# Edits to a nanobody against Vibrio astriarenae FeoC

The starting design was a 119-residue nanobody (VHH) that laid its CDR3 loop along a strand of its target, the iron transporter FeoC from Vibrio astriarenae.

Target sequence: MIVSQLYEYICQQGTMSQAQLAQHFGVSADGIDAMLDIWIQKGKLSRLLDTNPITKKQSVRYAVTKDDGLSVTVTM

Starting design: QVQLVESGGGLVQAGGSLRLSCAASGSVSDNSRTGWYRQAPGKQRELVATINRRGNTRYADSVKGRFTISRDNAKNTVYLQMNSLKPEDTAVYYCRHLQRGYRIIYQYWGQGTQVTVSS

The predicted pose of the binder on its target:
Amino acid sequence: MIVSQLYEYICQQGTMSQAQLAQHFGVSADGIDAMLDIWIQKGKLSRLLDTNPITKKQSVRYAVTKDDGLSVTVTM
Amino acid sequence: QVQLVESGGGLVQAGGSLRLSCAASGSVSDNSRTGWYRQAPGKQRELVATINRRGNTRYADSVKGRFTISRDNAKNTVYLQMNSLKPEDTAVYYCRHLQRGYRIIYQYWGQGTQVTVSS
């Protein structure tokens, strides 16, 4: 099932952007977010909102939740 | 929104000390963790130290005993006291602030401050 495949892919790859997941699975960004919200409600994934310090642009990424959810892995 | 202002970087001789500051302004939450990361040329950005609002700290092995992270919650400012500096500590140091919202984690980075340790 695609919802489980999404979760497993993030576990394998680590922190993944909404755009990367949308491209890989051929699903809209809104569709990705809606499917992953199930795992976020269960506490298994964290939705991370990044703000670029210079441009102020925001982007959404997802990572497997660890401990208090504030120990997410840094990605470049 | 949260804004981060870093200060305190510079040029220092080996064995010297520097104190970095990261002042956070805006809607800063108690459910947060702030820390310092560094990136040397040609290397990945790596954790240096983190602290939560309750004072729980974590340090990279390479800096334990030399660096101390601390906070002033009234000023929403996190400090990194860097003692016994080595040339290997040369890097751009970035402040990272994470805070929990409703089913979301907000991540903010500072612009970075250069630390250069000469032999």

All structures were modeled, and all binding outcomes were predicted from them rather than measured. Numbering is sequential along each chain and follows no antibody scheme.

Binder Ile105 and Gln107 paired backbone to backbone with target Arg47, Leu49 and Thr51, while binder Ile104, Tyr106 and Tyr108 lay against the same strand. Binder Arg103 and Arg33 formed salt bridges with target Asp37 and Asp68, respectively. Binder Arg45, Arg96 and Leu98 met the target's C-terminal segment, from Leu70 to Met76. Each variant was made from the best design at that point, called the parent sequence.

## 1. p.Ile104Tyr

The prediction flagged p.Ile104Tyr as a possible no-op for affinity, and it was not kept. In CDR3, tyrosine preserved isoleucine's packing against target Arg47 and Leu49 and also reached Val60. Binder Leu98 gained target Val72, while binder Arg103 traded target Asp37 for Asp33, lost Gln41, and exchanged its backbone hydrogen bond to Arg47 for packing. These changes may have canceled out.

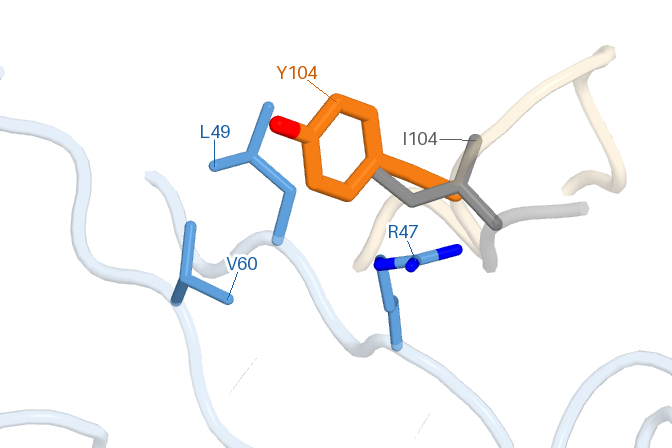
Close-up of p.Ile104Tyr, with the old side chain gray, the new one orange, and target Arg47, Leu49 and Val60 blue. Only one of the repeated predictions is pictured each time, with dashes for its possible hydrogen bonds; the text counts only contacts that most of the models share.

## 2. p.Leu98Gln and p.Arg103His

The variant with p.Leu98Gln and p.Arg103His was expected to bind more weakly than the parent sequence and was dropped. Leucine had rested against target Leu70, which the polar glutamine only grazed. Histidine retained the contacts with target Gln41 and Arg47 but lost the salt bridge to Asp37. Either CDR3 edit could have been responsible.

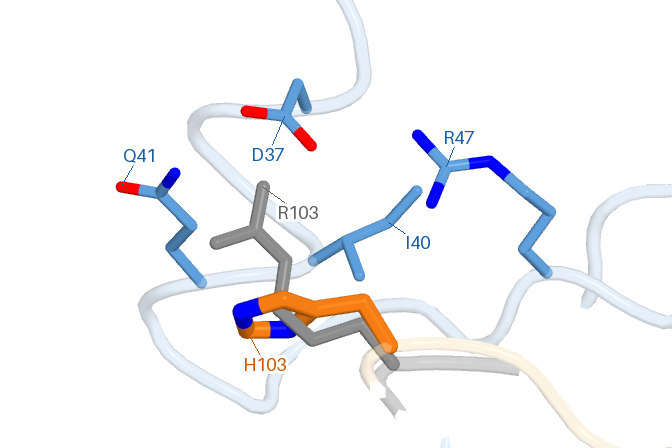
Close-up of p.Arg103His with target Asp37, Ile40, Gln41 and Arg47.

## 3. p.Arg100Lys and p.Tyr106Asn

With p.Arg100Lys and p.Tyr106Asn, predicted binding was about that of the parent sequence, which stayed. In CDR3, lysine lost arginine's hydrogen bond to the target Asp68 backbone, and the small asparagine gave up most of tyrosine's contact with target Leu49. Binder Gln111 gained packing against target Ile54, which may have compensated.

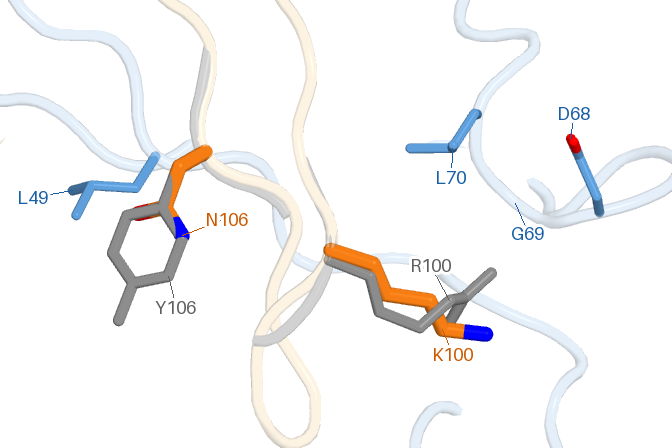
Close-up of p.Arg100Lys and p.Tyr106Asn with target Leu49, Asp68, Gly69 and Leu70.

## 4. p.Arg58Leu

Modeling flagged p.Arg58Leu as possibly neutral for affinity, and it was not adopted. This CDR2 arginine had only brushed target Ser71, and leucine similarly skimmed target Val72. The position seemed too peripheral in this pose for its charge to matter.

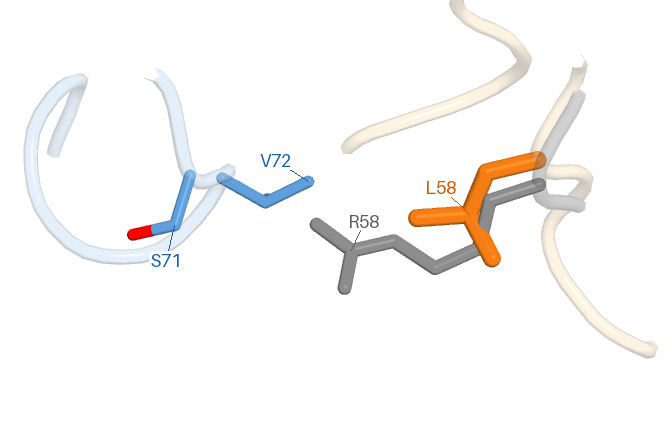
Close-up of p.Arg58Leu with target Ser71 and Val72.

## 5. p.Arg96Trp

The p.Arg96Trp variant was expected to show weaker binding than the parent sequence and was set aside. At the base of CDR3, arginine had donated a hydrogen bond to the target Val72 backbone. The variant could not be placed reliably, so a poor fit for the bulky, rigid ring was only an inference.

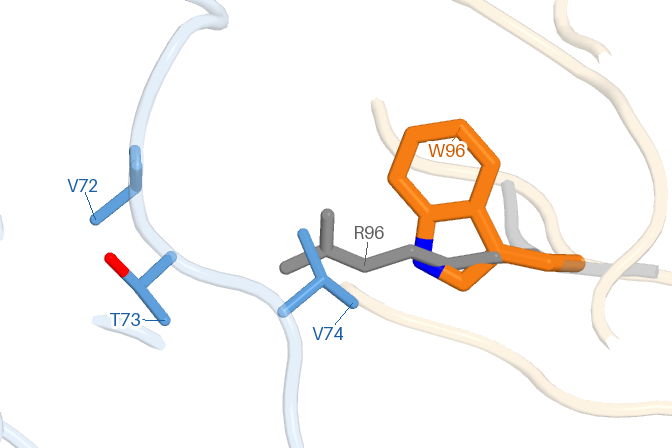
Close-up of p.Arg96Trp with target Val72, Thr73 and Val74.

## 6. p.Ile104Leu and p.Gln107Glu

The variant carrying p.Ile104Leu and p.Gln107Glu was a weaker predicted binder than the parent sequence and was dropped. Binder Ile104 had lain against target Arg47 and Leu49, and binder Gln107 had hydrogen-bonded to target Asp50. Glutamate might have been repelled by that aspartate, but the new pose was uncertain and neither edit was tested alone.

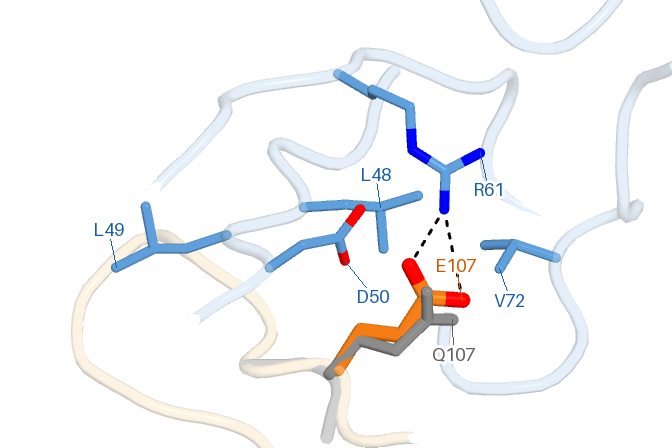
Close-up of p.Gln107Glu with target Leu48, Leu49, Asp50, Arg61 and Val72.

## 7. p.Ile105Trp

The prediction flagged p.Ile105Trp as a possible affinity gain, and the variant became the parent sequence. Within the paired stretch of CDR3, tryptophan kept the backbone hydrogen bonds to target Arg47 and Leu49 and the packing against Leu48. It lost target Gly69 and Leu70, and binder Arg100 lost its bond to target Asp68. The larger ring may have covered the nonpolar surface better, but the contacts alone did not explain the gain.

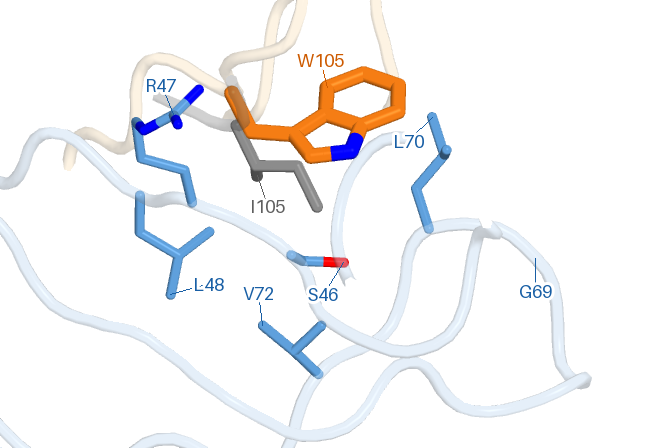
Close-up of p.Ile105Trp with target Ser46, Arg47, Leu48, Gly69, Leu70 and Val72.

## 8. p.Gln107Trp

The p.Gln107Trp variant was expected to bind far more weakly than the parent sequence and was discarded. Glutamine had paired with the backbone of target Leu49 and Thr51 and hydrogen-bonded to Asp50. No dependable pose emerged for tryptophan, which was plausibly too large for this polar site.

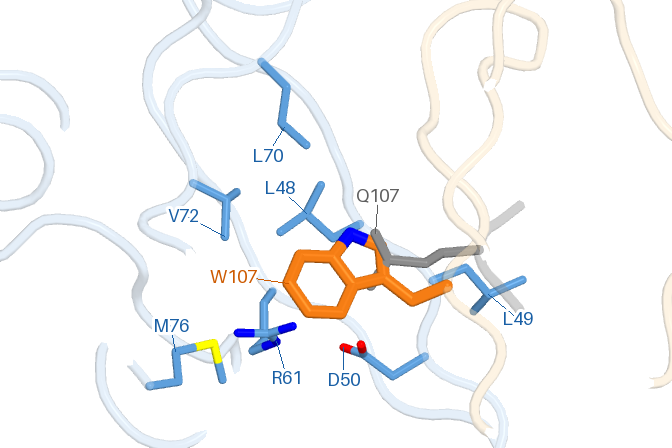
Close-up of p.Gln107Trp with target residues including Leu48, Leu49, Asp50 and Arg61.

## 9. p.Arg33Leu

The p.Arg33Leu variant was essentially no different from the parent sequence in predicted binding and was not kept. In the parent sequence, this CDR1 arginine simply leaned on target Leu70. Leucine made no lasting contact, suggesting that this packing contributed little.

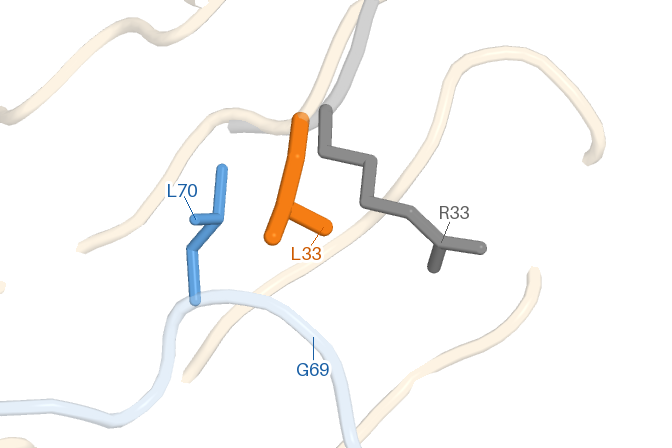
Close-up of p.Arg33Leu with target Gly69 and Leu70.

## 10. p.Arg96Gly and p.Ile104Lys

Modeling flagged p.Arg96Gly with p.Ile104Lys as a possible large affinity loss, and both were dropped. Glycine removed the side chain that had rested on target Val72. Lysine put a positive charge where isoleucine had met target Leu49 and the positive Arg47. Loop flexibility or charge repulsion could have contributed, but the edits came together and the variant's placement was unresolved.

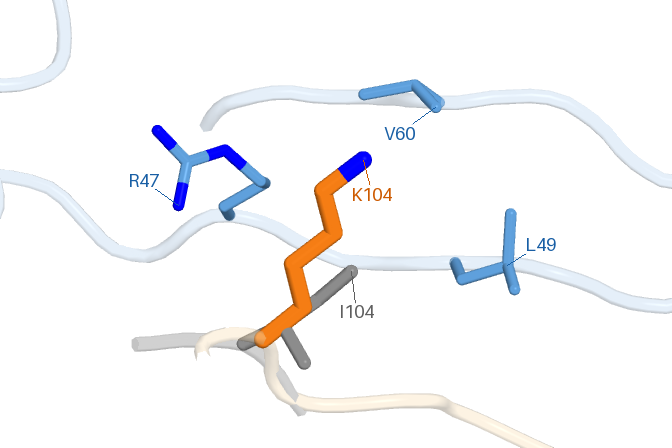
Close-up of p.Ile104Lys, laid onto the parent sequence's pose, with target Arg47, Leu49 and Val60.

## 11. p.Arg96His

The p.Arg96His variant was expected to bind on par with the parent sequence, which was retained. Arginine's packing against target Val72 disappeared, and histidine found no stable partner. In this pose, the position apparently needed neither that contact nor a full positive charge.

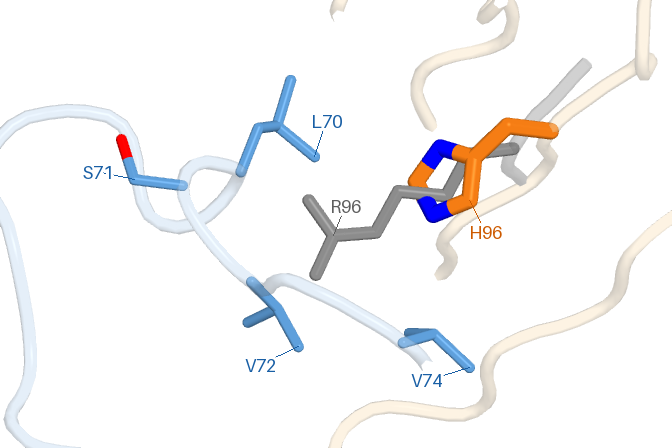
Close-up of p.Arg96His with target Leu70, Ser71, Val72 and Val74.

## 12. p.Arg33Gln and p.Ile104Tyr

The variant with p.Arg33Gln and p.Ile104Tyr was a stronger predicted binder than the parent sequence, and both edits were carried forward. Glutamine replaced packing against target Leu70 with a hydrogen bond to the Val72 backbone. Tyrosine again added target Val60 to Arg47 and Leu49.

The pose shifted. Binder Tyr37 met target Met76, and binder Arg54 and Arg58 hydrogen-bonded to the target's Leu70 backbone and Ser71, respectively. Binder Leu98 left target Leu70, and binder Arg103 left target Asp37 and Gln41. Tyrosine alone had been neutral in the starting design, so the gain could have reflected glutamine, the pair, or their combination with binder Trp105.

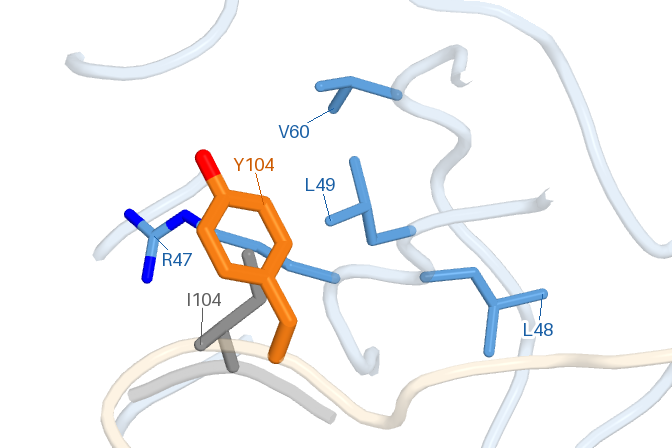
Close-up of p.Ile104Tyr with target Arg47, Leu48, Leu49 and Val60.

## 13. p.Leu98Val and p.Tyr108Arg

The prediction flagged p.Leu98Val with p.Tyr108Arg as a possible large loss of affinity, and neither was kept. In CDR3, leucine had lain against target Val74, whereas the shorter valine only grazed Leu70. Arginine preserved tyrosine's packing against target Thr51 and added a hydrogen bond.

The pose moved, bringing binder Tyr37 and Trp109 onto target Val74 and binder Trp105 onto target Leu70. Binder Gln33 and Arg54 lost their bonds to the target backbone, and binder Tyr37 left target Met76. This rearrangement may have outweighed the new bond, though neither edit could be singled out.

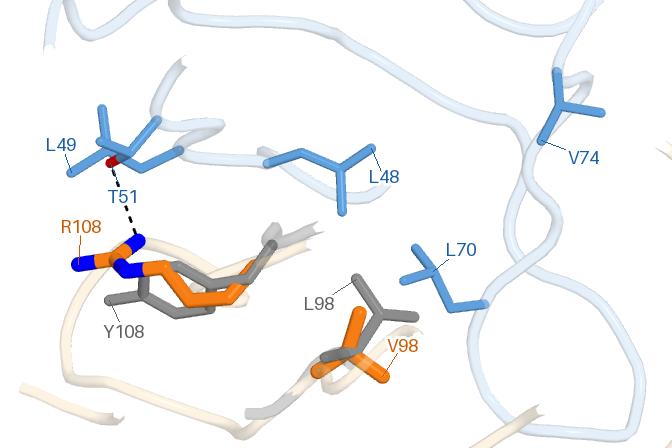
Close-up of p.Tyr108Arg and p.Leu98Val with target Leu48, Leu49, Thr51, Leu70 and Val74.

## 14. p.Arg96Lys and p.Trp105Gly

The variant with p.Arg96Lys and p.Trp105Gly was expected to show far weaker binding than the parent sequence and was discarded. Arginine had bonded to the backbone of target Val74 and Thr75 and touched Met76. Tryptophan had paired with the target strand while covering Val72 and Val74. No trustworthy pose was obtained. Glycine probably removed packing and loosened the strand, but lysine's shorter reach may also have mattered.

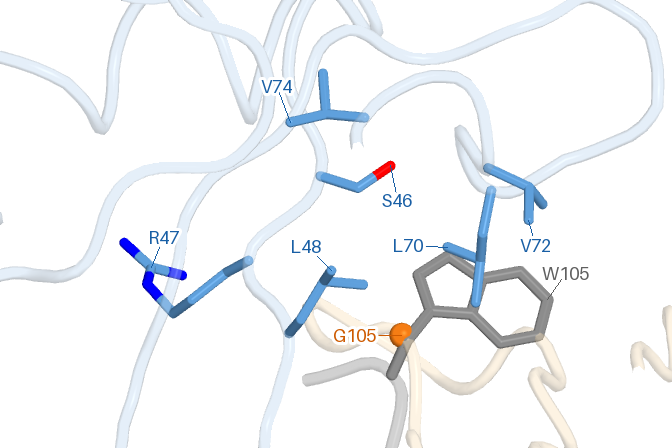
Close-up of p.Trp105Gly with target Ser46, Arg47, Leu48, Leu70, Val72 and Val74.

## 15. p.Gln107Asn

The p.Gln107Asn variant was a stronger predicted binder than the parent sequence and replaced it. Asparagine kept the backbone pairing with target Leu49 and Thr51, plus the hydrogen bond and packing with Asp50. Binder Gln111 gained target Ile54, but binder Arg96 approached the like-charged target Arg61. Binder Gln33 and Arg54 lost their bonds to the target backbone, and binder Arg58 lost a salt bridge to target Asp68. The shorter amide may have fitted more snugly, although the contacts gave no clear explanation.

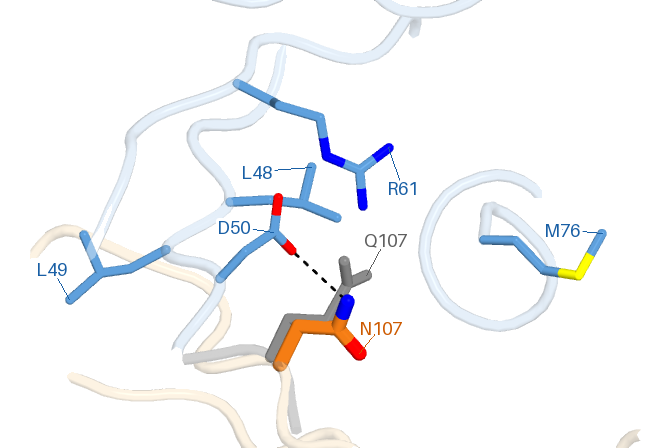
Close-up of p.Gln107Asn with target Leu48, Leu49, Asp50, Arg61 and Met76.

## 16. p.Arg96Tyr

Modeling flagged p.Arg96Tyr as a possible large affinity loss, so arginine stayed. Tyrosine removed the positive charge near target Arg61 but exchanged hydrogen bonds to the target Thr73 and Thr75 backbone for packing against Val74. Binder Trp109 also gained target Val74, while binder Tyr108 and Gln111 lost target Thr51 and Ile54, respectively. Arginine's bonds were apparently worth more here than relief from repulsion.

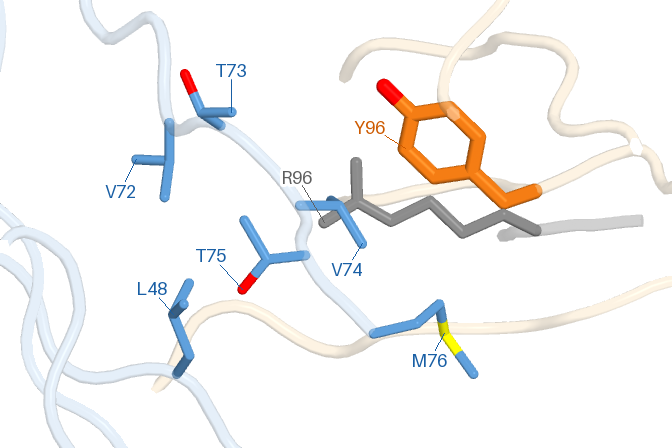
Close-up of p.Arg96Tyr with target Leu48 and Val72 through Met76.

## 17. p.Tyr104His

The p.Tyr104His variant was expected to bind far more weakly than the parent sequence and was dropped. Tyrosine had spanned target Arg47, Leu49 and Val60. The smaller, more polar histidine may have covered that patch poorly, but its pose was too uncertain to tell.

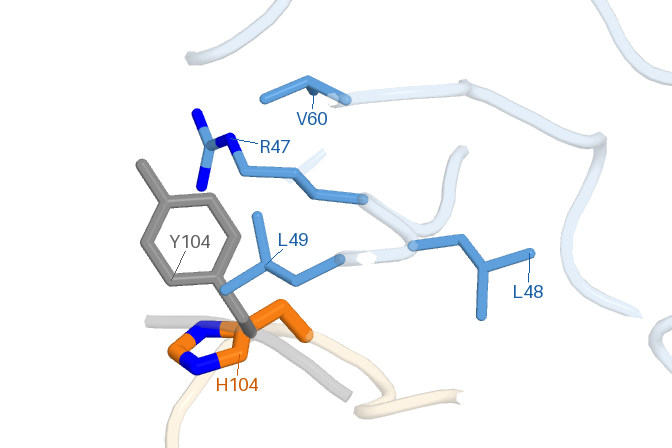
Close-up of p.Tyr104His with target Arg47, Leu48, Leu49 and Val60.

## The final design

The best design was variant 15, which carried p.Arg33Gln, p.Ile104Tyr, p.Ile105Trp and p.Gln107Asn. It was predicted to bind far better than the starting design, and its interface was modeled with confidence.

Final sequence: QVQLVESGGGLVQAGGSLRLSCAASGSVSDNSQTGWYRQAPGKQRELVATINRRGNTRYADSVKGRFTISRDNAKNTVYLQMNSLKPEDTAVYYCRHLQRGYRYWYNYWGQGTQVTVSS

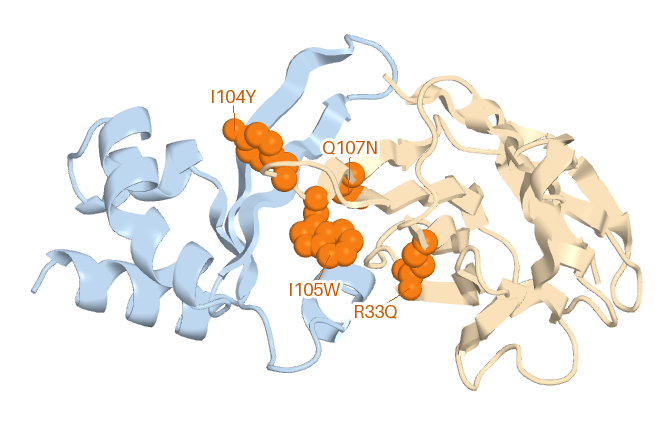
The whole final complex, with the target pale blue, the binder pale orange, and side chains that differ from the start as orange spheres.

## What FeoC wants from a binder

The predictions favored a CDR3 paired with the target strand from Arg47 to Thr51, through binder positions 105 and 107. At 105 they favored a large hydrophobic tryptophan against target Leu48 and Val72. At 107 they favored a small neutral amide beside target Asp50, with asparagine ahead of glutamine. Binder position 104 suited isoleucine or tyrosine over target Arg47 and Leu49, with tyrosine advancing only alongside binder Gln33.

Around this core, the favored design placed binder Tyr106 and Tyr108 on the target strand and bridged binder Arg103 to target Asp33. It held the target's C-terminal segment through hydrogen bonds from binder Arg96 and packing from binder Leu98, with framework Tyr37, Arg45 and Trp109 around target Met76.

The predictions disfavored large aromatics at binder position 96, although histidine was tolerated in the earlier pose. They also disfavored tryptophan at 107 and histidine at 104. Glycine at 96 or 105, lysine at 104, glutamate at 107, and replacements for binder Leu98, Arg103 or Tyr108 fared poorly only in paired edits, so the case for avoiding each was less certain.